Substitutions in an antibody Fv against a Pseudomonas CdiI protein

The target is a CdiI immunity protein domain-containing protein from Pseudomonas.

Target sequence: MNTEFPELHDFFGAYFHQDWSAEHESAEQVLEAFLAESDVEILKAVQQELSILLGKKKNELELKEYLLKELSCYYSYWNTWEAGEVWLRHIASRLNFTIDSLC

Starting Fv, numbered sequentially along each of its VH and VL chains: VH: EVQLVQSGAEVKKPGSSVKVSCKASGGSFRNSTFSWVRQAPGQGLEWMGAIDPAYDETNYAQKFQGRVTITADESTSTAYMELSSLRSEDTAVYYCARGYDFPWGMIYWGQGTLVTVSS VL: NFMLTQPHSVSESPGKTVTISCTRSSGSTRIQLVQWYQQRPGSAPTTVIYEAGYRASGVPDRFSGSIDSSSNSASLTISGLKTEDEADYYCQSADYSTDRGIFGGGTKLTVL

The predicted pose of the binder on its target:
């Protein structure tokens, strides 16, 4: 368990685990599954932690390693996204939209 | 529900400044990004800049760097755009929009504010 | 910054399908995260598609967005075209390296 970002660790570890591509056709489907099945309180917790992580302004090398080693994210985002920060800002945008639509 | 209500139309002289307000209701003001977009008569949409109130971070289009200031006041749930050194080509409808951080997706739009710059 | 190029106008008959393109100019990065806005004459824009494929609330499923990485373009497709779809359509994205938003030039859709 990541002591700084426990909710992000739970999200990435559960949804972007080593075999995620056997369960879903795309990373976007994985994200949509999380948004659809999670309580708004879980979405808010992940949103808050993600905001803090993004605010730390890790460089790409730091972020790539942190996502895998500290947050158990097994998605190879660099094959699709320009940078980890771009992918994380996408997740943050989806979270904000989903939370606003539920409230 | 989310709504954005902008301040009323203004007529300005060249060389002056204008400050347009955008009052937001509904949703989380702090967790939203506010963008400003303008449209000159008969022209397309032009991105001016955006603010993320949570981090007090602003980004401006190169064209407006040095002339535009975008601010947000969480206590009143109001975003502002101030454009200085006005010229006749700044005559346009100015829109605020509420949405996300990068890529600055705009989900909710204000009604627009006509700013006319004439001598 | 890059540019987003749209056709100036497109037209099609009611009931048919129209596609409006949005092509990213040069650079090492591919087009991503494209929003589409609709603007009727005299009105503020409204959001139709965000992040290349998500429909905004209340937008009918006959509107869809897509990305073609090989041509470095995004497309808005409107099937079952209705006269109320007659409007200007803008694509929008952002440049990660400058953190700036970028609009396409807009496309006037005429429904004959």
């Amino acid at each position: 368990m990541n002591t700084e970002f426990p909710e992000l660790h739970d999200f990435f570890g559960a949804y972007f685990h080593q075999d995620w591509s056997a369960e879903h056709e795309s990373a976007e489907q994985v994200l949509e599954a999380f948004l659809a099945e999670s309580d708004v309180e879980i979405l808010k917790a992940v949103q808050q932690e993600l905001s803090i992580l993004l605010g730390k302004k890790k460089n790409e090398l730091e972020l790539k390693e942190y996502l895998l080693k500290e947050l158990s994210c097994y998605y190879s985002y660099w094959n699709t996204w320009e940078a980890g920060e771009v992918w994380l800002r996408h997740i943050a945008s989806r979270l904000n939209f989903t939370i606003d639509s539920l409230c | 529900e989310v709504q954005l209500v902008q301040s009323g139309a203004e007529v300005k002289k060249p060389g002056s400044s204008v400050k347009v307000s955008c009052k937001a209701s509904g949703g989380s003001f702090r967790n939203s990004t506010f963008s400003w977009v303008r449209q000159a008569p008969g022209q397309g949409l032009e991105w001016m800049g955006a603010i993320d109130p949570a981090y007090d971070e602003t980004n401006y289009a190169q064209k407006f760097q040095g002339r535009v200031t975008i601010t947000a006041d969480e206590s009143t749930s109001t975003a502002y755009m101030e454009l200085s050194s006005l010229r006749s080509e700044d005559t346009a409808v100015y829109y605020c929009a509420r949405g996300y951080d990068f890529p600055w997706g705009m989900i909710y739009w204000g009604q627009g504010t006509l700013v006319t710059v004439s001598s | 910054n890059f540019m987003l190029t749209q056709p100036h106008s497109v037209s099609e008959s009611p009931g048919k399908t129209v596609t409006i393109s949005c092509t990213r100019s040069s650079g090492s990065t591919r087009i991503q995260l494209v929003q589409w806005y609709q603007q009727r004459p005299g009105s503020a824009p409204t959001t139709v598609i965000y992040e290349a494929g998500y429909r905004a609330s209340g937008v009918p499923d006959r509107f869809s967005g897509s990305i073609d990485s090989s041509s470095n373009s995004a497309s808005l497709t409107i099937s079952g075209l209705k006269t109320e779809d007659e409007a200007d359509y803008y694509c929008q994205s952002a440049d990660y390296s400058t953190d700036r938003g970028i609009f396409g030039g807009g496309t006037k859709l005429t429904v004959l």

All structures and effects on binding described here are computed by a model, not measured.

Round 1. What does VL Y50->V, in the framework, do? Result: predicted affinity is about the same, and the starting design remains the parent. The tyrosine hydrogen-bonds to target R94 and lies against F97, whereas valine makes no lasting contact. VH D101 also loses its salt bridge to target R89. VL Y54 picks up a hydrogen bond to target R94, which may partly compensate.

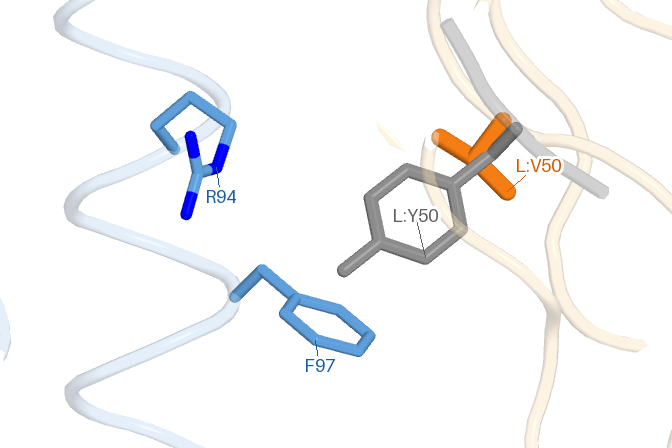
VL Y50->V with target R94 and F97, showing the old side chain in gray, the new one in orange and target residues in blue. Throughout, dashed lines are the polar contacts of just the one model drawn; the text counts only contacts that most of the models share.

Round 2. How do VH Y100->T in CDR-H3 and VL Y54->E in CDR-L2 fare together? Result: the pair is disfavored by the calculation and is dropped. In the parent, VH Y100 rests on target S93, N96 and F97, while VL Y54 hydrogen-bonds to target E28 and E32 and lies against R94. The variant cannot be placed reliably. Losing two rings and bringing a carboxylate near two glutamates are plausible costs, but their shares are unknown.

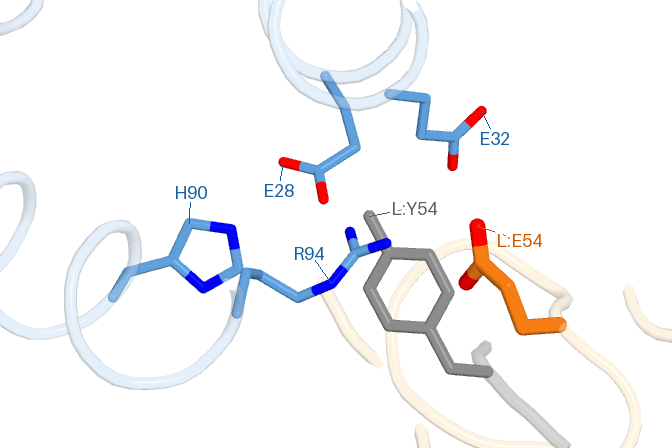
VL Y54->E with target E28, E32, H90 and R94.

Round 3. What follows from VH A54->I in CDR-H2 with VL T29->S in CDR-L1? Result: predicted affinity increases, and this variant becomes the parent. Isoleucine just reaches target S51, where alanine has no stable contact. Serine keeps the threonine's hydrogen bond to target E82 but gives up its packing there. Elsewhere, VH Y100 gains a hydrogen bond to target D100. The added contacts may explain the gain, though neither substitution can be credited alone.

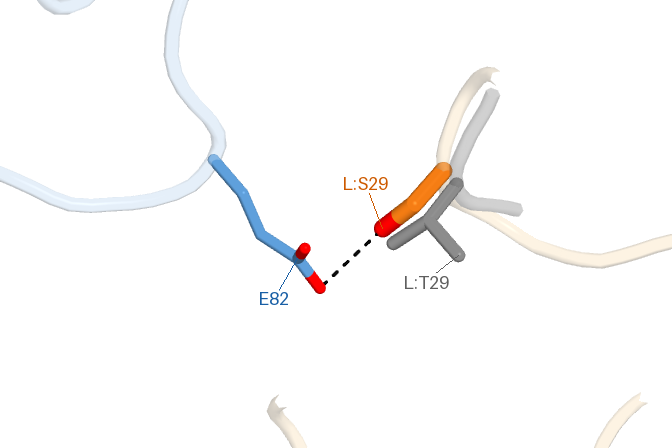
VL T29->S with target E82.

Round 4. What happens with VH G27->Y in CDR-H1? Result: the variant is expected to be a weaker binder, so glycine stays. Glycine only grazes target D100, and tyrosine packs against it, so the contacts do not explain the loss. Glycine allows backbone shapes that other residues resist, and the loop may depend on that freedom.

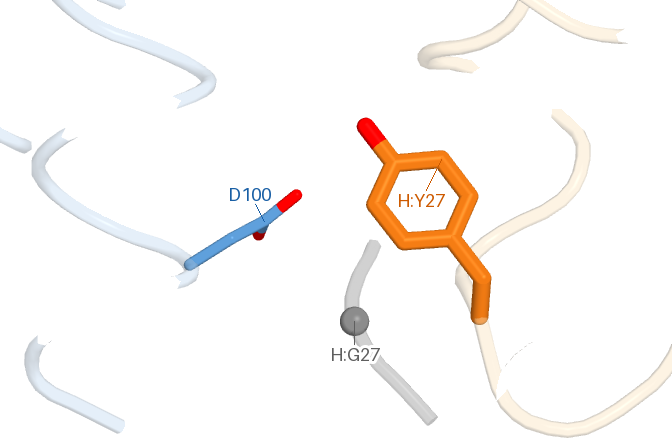
VH G27->Y with target D100.

Round 5. How does VH G27->H fare alongside VL Y96->N in CDR-L3? Result: the pair comes out behind in the prediction and is set aside. The parent's VL Y96 covers target E82, A83, E85 and V86 and hydrogen-bonds to E85. No trustworthy pose emerges for the variant. Asparagine is probably too small to cover that patch, but replacing the glycine could also contribute.

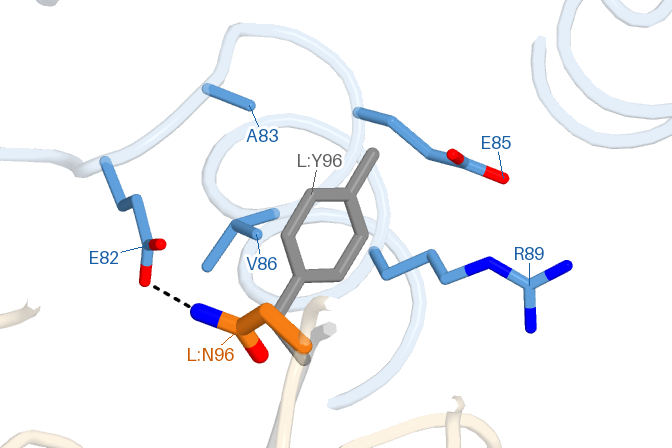
VL Y96->N with target E82, A83, E85, V86 and R89.

Round 6. What is the effect of VH S28->R in CDR-H1 with VL S29->F in CDR-L1? Result: predicted affinity is lower, and the parent stands. Arginine turns a faint contact with target D100 into a salt bridge, hydrogen-bonds to N96 and leans on I99. Phenylalanine, however, loses the serine's hydrogen bond to target E82. Contacts of VL R30, VL L33 and VH F102 with target N79, W81 and V86, respectively, also disappear. Disruption around this target loop may outweigh what arginine adds.

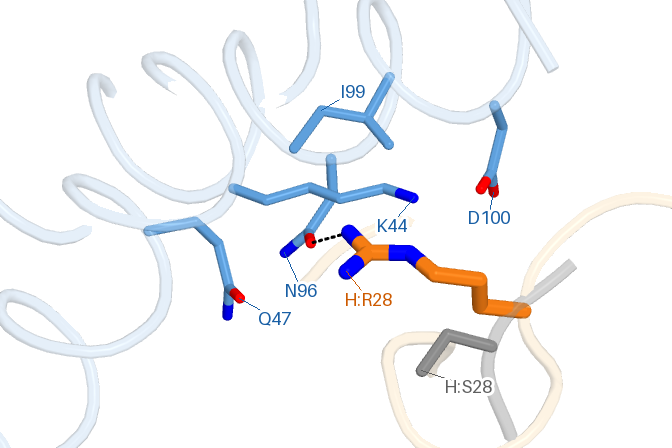
VH S28->R with target K44, Q47, N96, I99 and D100.

Round 7. What does the framework substitution VL Y50->P do? Result: the calculation finds little difference, and the parent is kept. Proline loses the tyrosine's contacts with target R94 and F97, and VH Y100 and VH D101 lose contacts too. In possible compensation, VL Q32, VL L33 and VL E51 gain contacts with target E82, V86 and H90, respectively. As with valine, the ring at this position appears dispensable.

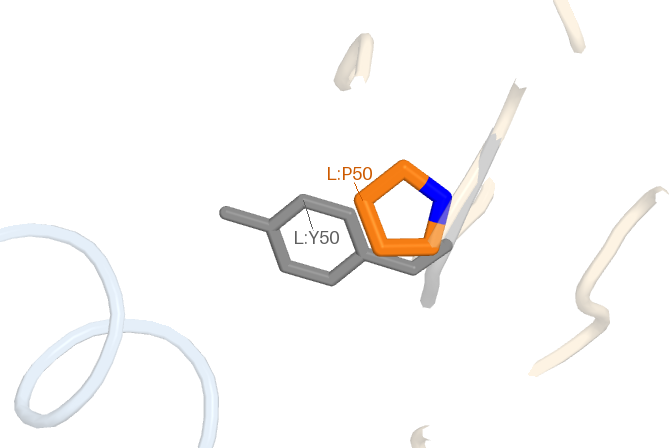
VL Y50->P, with the old binder laid onto the new pose and no target residue close enough to be drawn.

Round 8. How do VH Y100->L and VH W104->Q, both in CDR-H3, compare with the parent? Result: predicted affinity decreases, and neither is kept. The tyrosine spans target S93, N96, F97 and D100 and hydrogen-bonds to D100, while the tryptophan only brushes R89. The variant's contacts are uncertain. Leucine lacks the flat ring and hydroxyl that seem to suit this helix, although the tryptophan might also support the loop's shape.

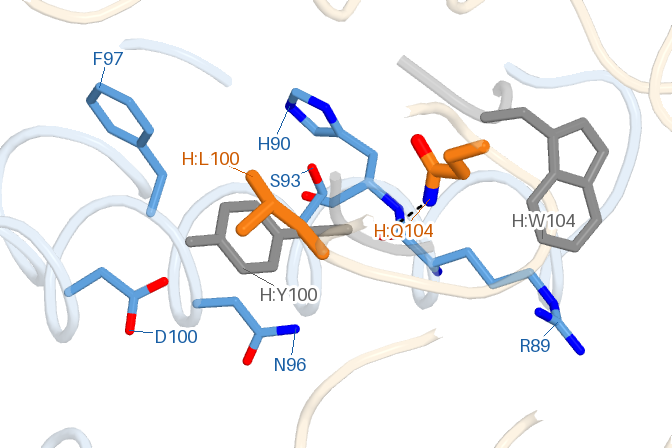
VH Y100->L and VH W104->Q with target R89, H90, S93, N96, F97 and D100.

Round 9. What comes of VL L33->D in CDR-L1? Result: predicted affinity is essentially unchanged, and leucine stays. Both side chains sit against target W81 and H90, and aspartate adds a hydrogen bond to H90. VL E51 gains packing on target H90, while VH F102 loses it on target V86. The new bond may only repay the cost of stripping water from a charged group.

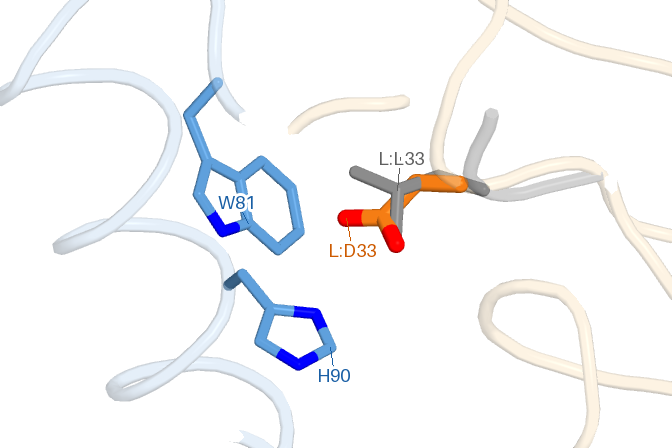
VL L33->D with target W81 and H90.

Round 10. What happens when VL Y50->E in the framework joins VL Y96->E in CDR-L3? Result: the calculation disfavors the pair, leaving the parent in place. The first tyrosine contacts target R94 and F97, and the second covers the patch around E82 and E85. The model cannot settle on a pose for the variant. Since VL Y50 tolerates other replacements, repulsion between VL E96 and that acidic patch is a reasonable suspect, though it is not tested alone.

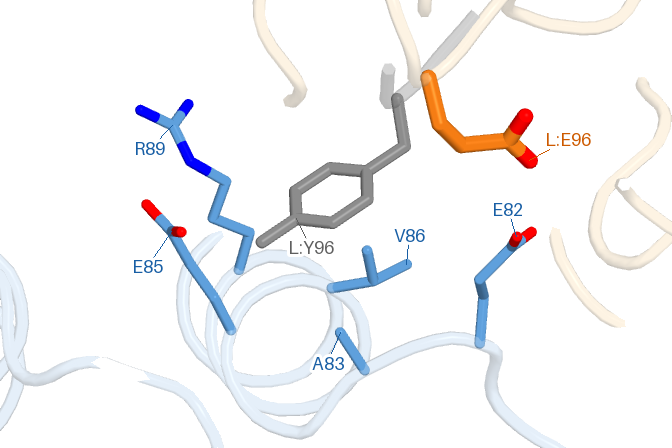
VL Y96->E with target E82, A83, E85, V86 and R89.

Round 11. What does VH G105->L in CDR-H3 do? Result: predicted affinity is far higher, and the variant becomes the parent. Glycine has no stable contact, and leucine only grazes target S93. The larger change is at VH D101, which trades its salt bridge with target R89 for a backbone hydrogen bond to that residue, packing on A92 and a hydrogen bond to the S93 backbone. Some packing on target A83 and V86 is lost. Leucine may act indirectly, settling the loop against the helix.

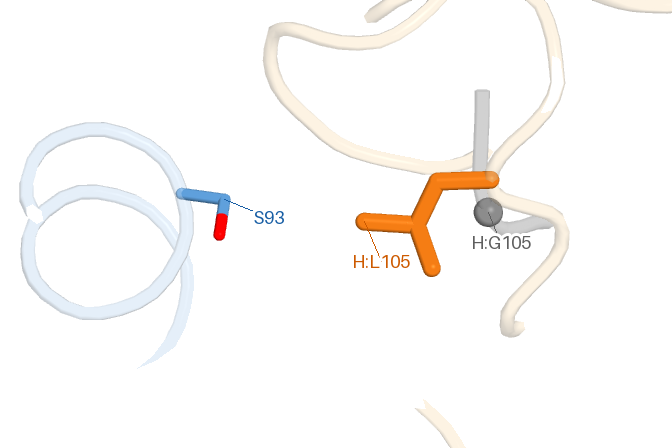
VH G105->L with target S93.

Round 12. How does VL E51->N in CDR-L2 fare? Result: it comes out level in the prediction and is not carried forward. Asparagine reproduces the glutamate's hydrogen bonds to target H90 and S93 and its packing on H90, with some contacts shifting elsewhere. Hydrogen bonding seems to matter more here than negative charge.

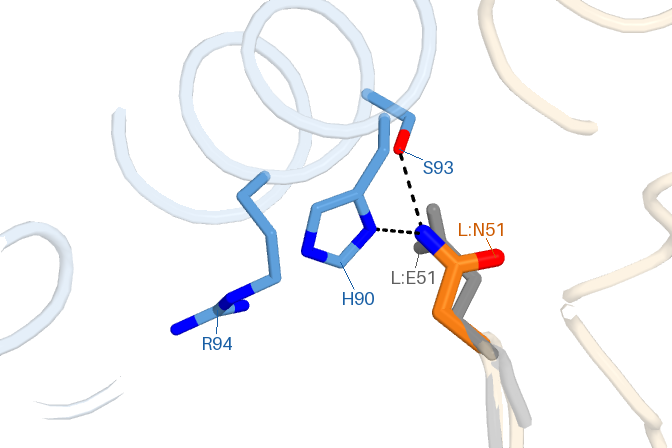
VL E51->N with target H90, S93 and R94.

Round 13. What follows from VH F102->Y in CDR-H3 with VL Q32->T in CDR-L1? Result: the variant is expected to be a much weaker binder and is dropped. In the parent, the phenylalanine lies against target R89 and H90, and the glutamine hydrogen-bonds to the backbone of target T80 and E82 while resting on W81. The variant has no reliable pose. Either the added hydroxyl on the ring or threonine's shorter reach could be responsible.

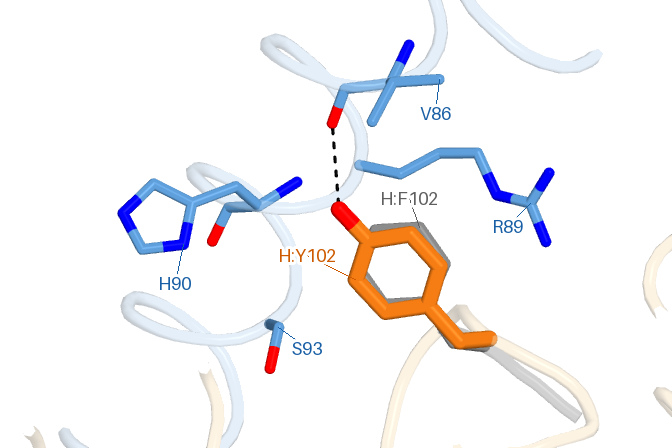
VH F102->Y with target V86, R89, H90 and S93.

Round 14. What is the effect of VH Y108->F in CDR-H3? Result: predicted affinity holds about steady, and the parent is retained. Either ring makes only glancing contact with target F97, so the hydroxyl appears to contribute little at this edge of the interface.

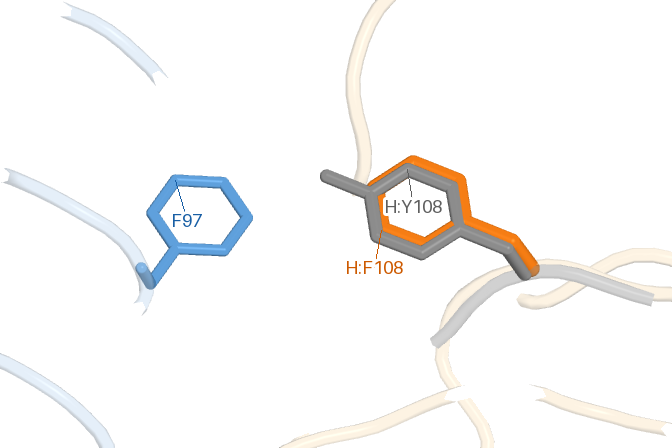
VH Y108->F with target F97.

Round 15. What does VH F102->Y do on its own? Result: predicted affinity decreases sharply, so the parent stands. Tyrosine still packs against target R89 and H90 and adds hydrogen bonds to the backbone of V86 and H90. However, VH S28, VH D101 and VL Y54 lose contacts with target D100, S93 and E28, respectively. Making room for the hydroxyl may displace the binder. This substitution could by itself account for the loss in round 13.

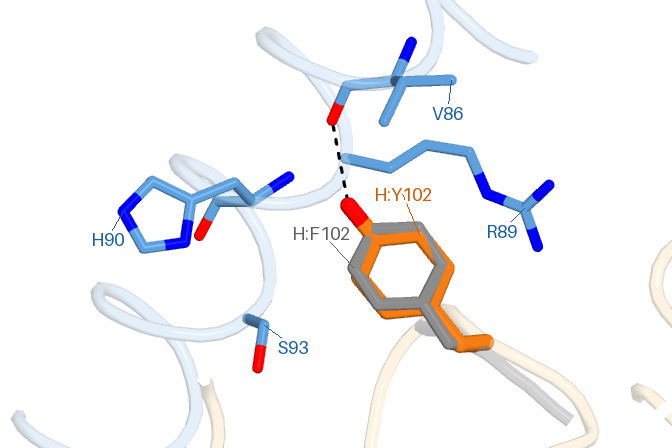
VH F102->Y with target V86, R89, H90 and S93.

Round 16. How do VH D52->I in CDR-H2 and VH F102->I in CDR-H3 fare together? Result: the pair comes out ahead in the prediction and becomes the parent. VH I102 keeps the packing on target R89 and H90 and extends it to S93. VH I52 brushes target R89, where aspartate has no lasting contact. VH N31, VH Y55 and VH E57 gain packing, while the losses include the salt bridge from VL D99 to target R89. Nonpolar side chains may fit well around that arginine's stem, but the two substitutions are not separated.

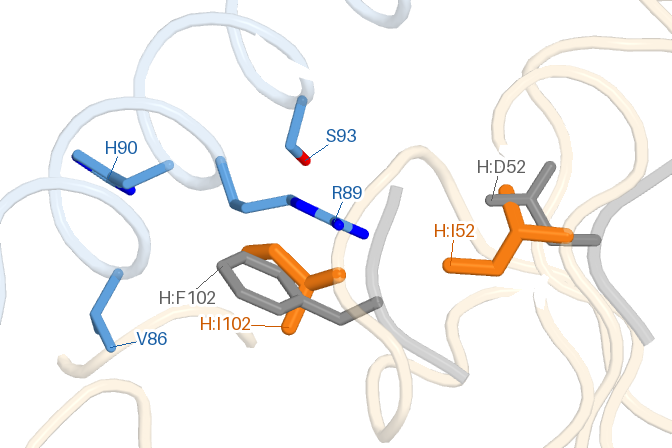
VH F102->I and VH D52->I with target V86, R89, H90 and S93.

Round 17. What comes of VH P103->I in CDR-H3 with VL Q32->V in CDR-L1? Result: predicted affinity is lower, and neither is kept. Isoleucine loses the proline's light touch on target R89. Valine still meets target W81 but gives up the glutamine's packing on V86 and its hydrogen bonds to the T80 and E82 backbone. Nearby VL R30 and VL L33 also lose contacts. The missing amide is a likely cause, though losing proline's rigidity may matter too.

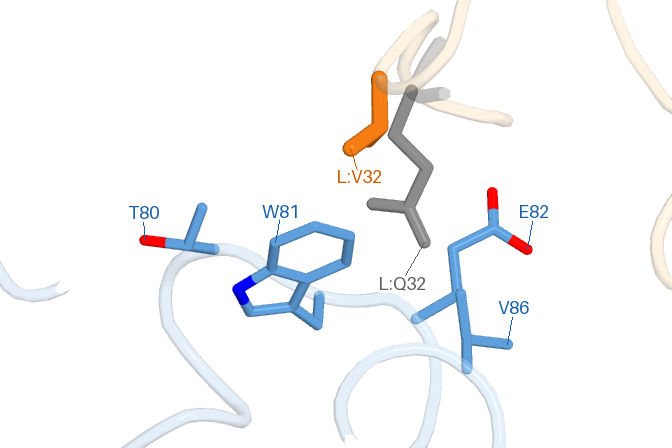
VL Q32->V with target T80, W81, E82 and V86.

Round 18. What happens with VH I107->E in CDR-H3? Result: it is disfavored by the calculation, and isoleucine stays. Both side chains lie against target F97, but a carboxylate is probably a poorer partner for that nonpolar ring. VH Y100 also shifts its packing from target S93 to D100, and VL R30 loses hydrogen bonds to the backbone of target W78 and N79.

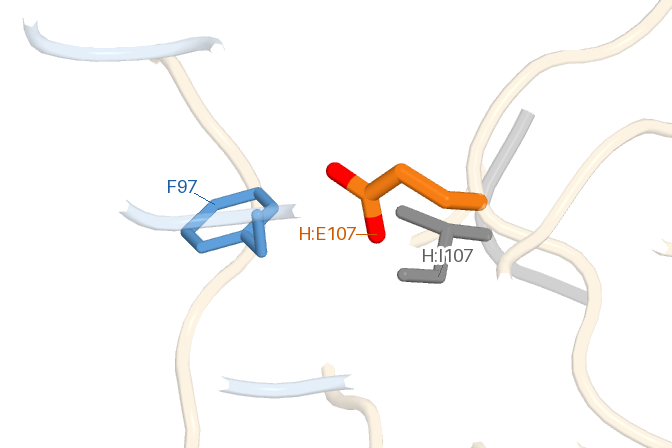
VH I107->E with target F97.

The best design overall is the parent from round 16, with a predicted affinity far higher than that of the start and a confidently modelled interface. It carries VH D52->I, VH A54->I, VH F102->I, VH G105->L and VL T29->S.

Final sequence: VH: EVQLVQSGAEVKKPGSSVKVSCKASGGSFRNSTFSWVRQAPGQGLEWMGAIIPIYDETNYAQKFQGRVTITADESTSTAYMELSSLRSEDTAVYYCARGYDIPWLMIYWGQGTLVTVSS VL: NFMLTQPHSVSESPGKTVTISCTRSSGSSRIQLVQWYQQRPGSAPTTVIYEAGYRASGVPDRFSGSIDSSSNSASLTISGLKTEDEADYYCQSADYSTDRGIFGGGTKLTVL

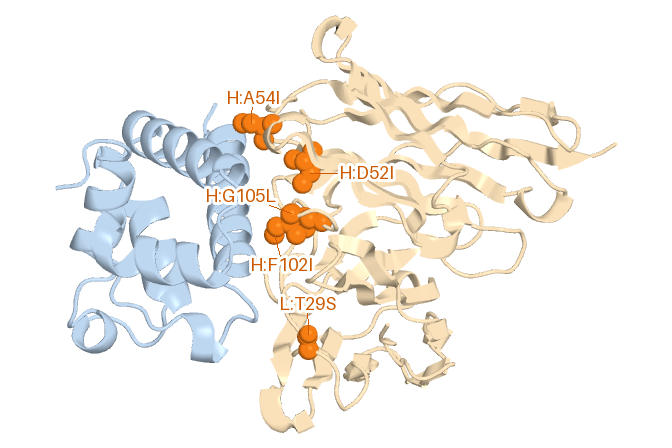
The final complex, with the target in pale blue, the binder in pale orange and side chains that differ from the start as orange spheres.

The predictions favor a binder whose CDR-H3 fits closely along the target helix from R89 to D100. That means tyrosine at VH 100, a hydrogen-bonding aspartate at VH 101 and nonpolar side chains at VH 102 and VH 107. Leucine at VH 105 gives the largest predicted gain despite little direct contact.

Around this core, the favored designs hold target W78 to E82 through hydrogen bonds from VL R30 and VL Q32, with a small polar residue at VL 29. They keep tyrosine at VL 54, facing target E28, E32 and R94, and at VL 96, facing target E82. Evidence for these positions, as for VH 100, comes from contacts or paired substitutions and is less certain. VL 33, VL 50, VL 51 and VH 108 tolerate the single substitutions tried.

The predictions argue against tyrosine at VH 102 above all, and also against a bulky residue at VH 27, glutamate beside target F97 and, more tentatively, glutamate facing the target's acidic patches. An added hydrogen bond or salt bridge does not ensure higher predicted affinity, especially when contacts elsewhere are lost with it.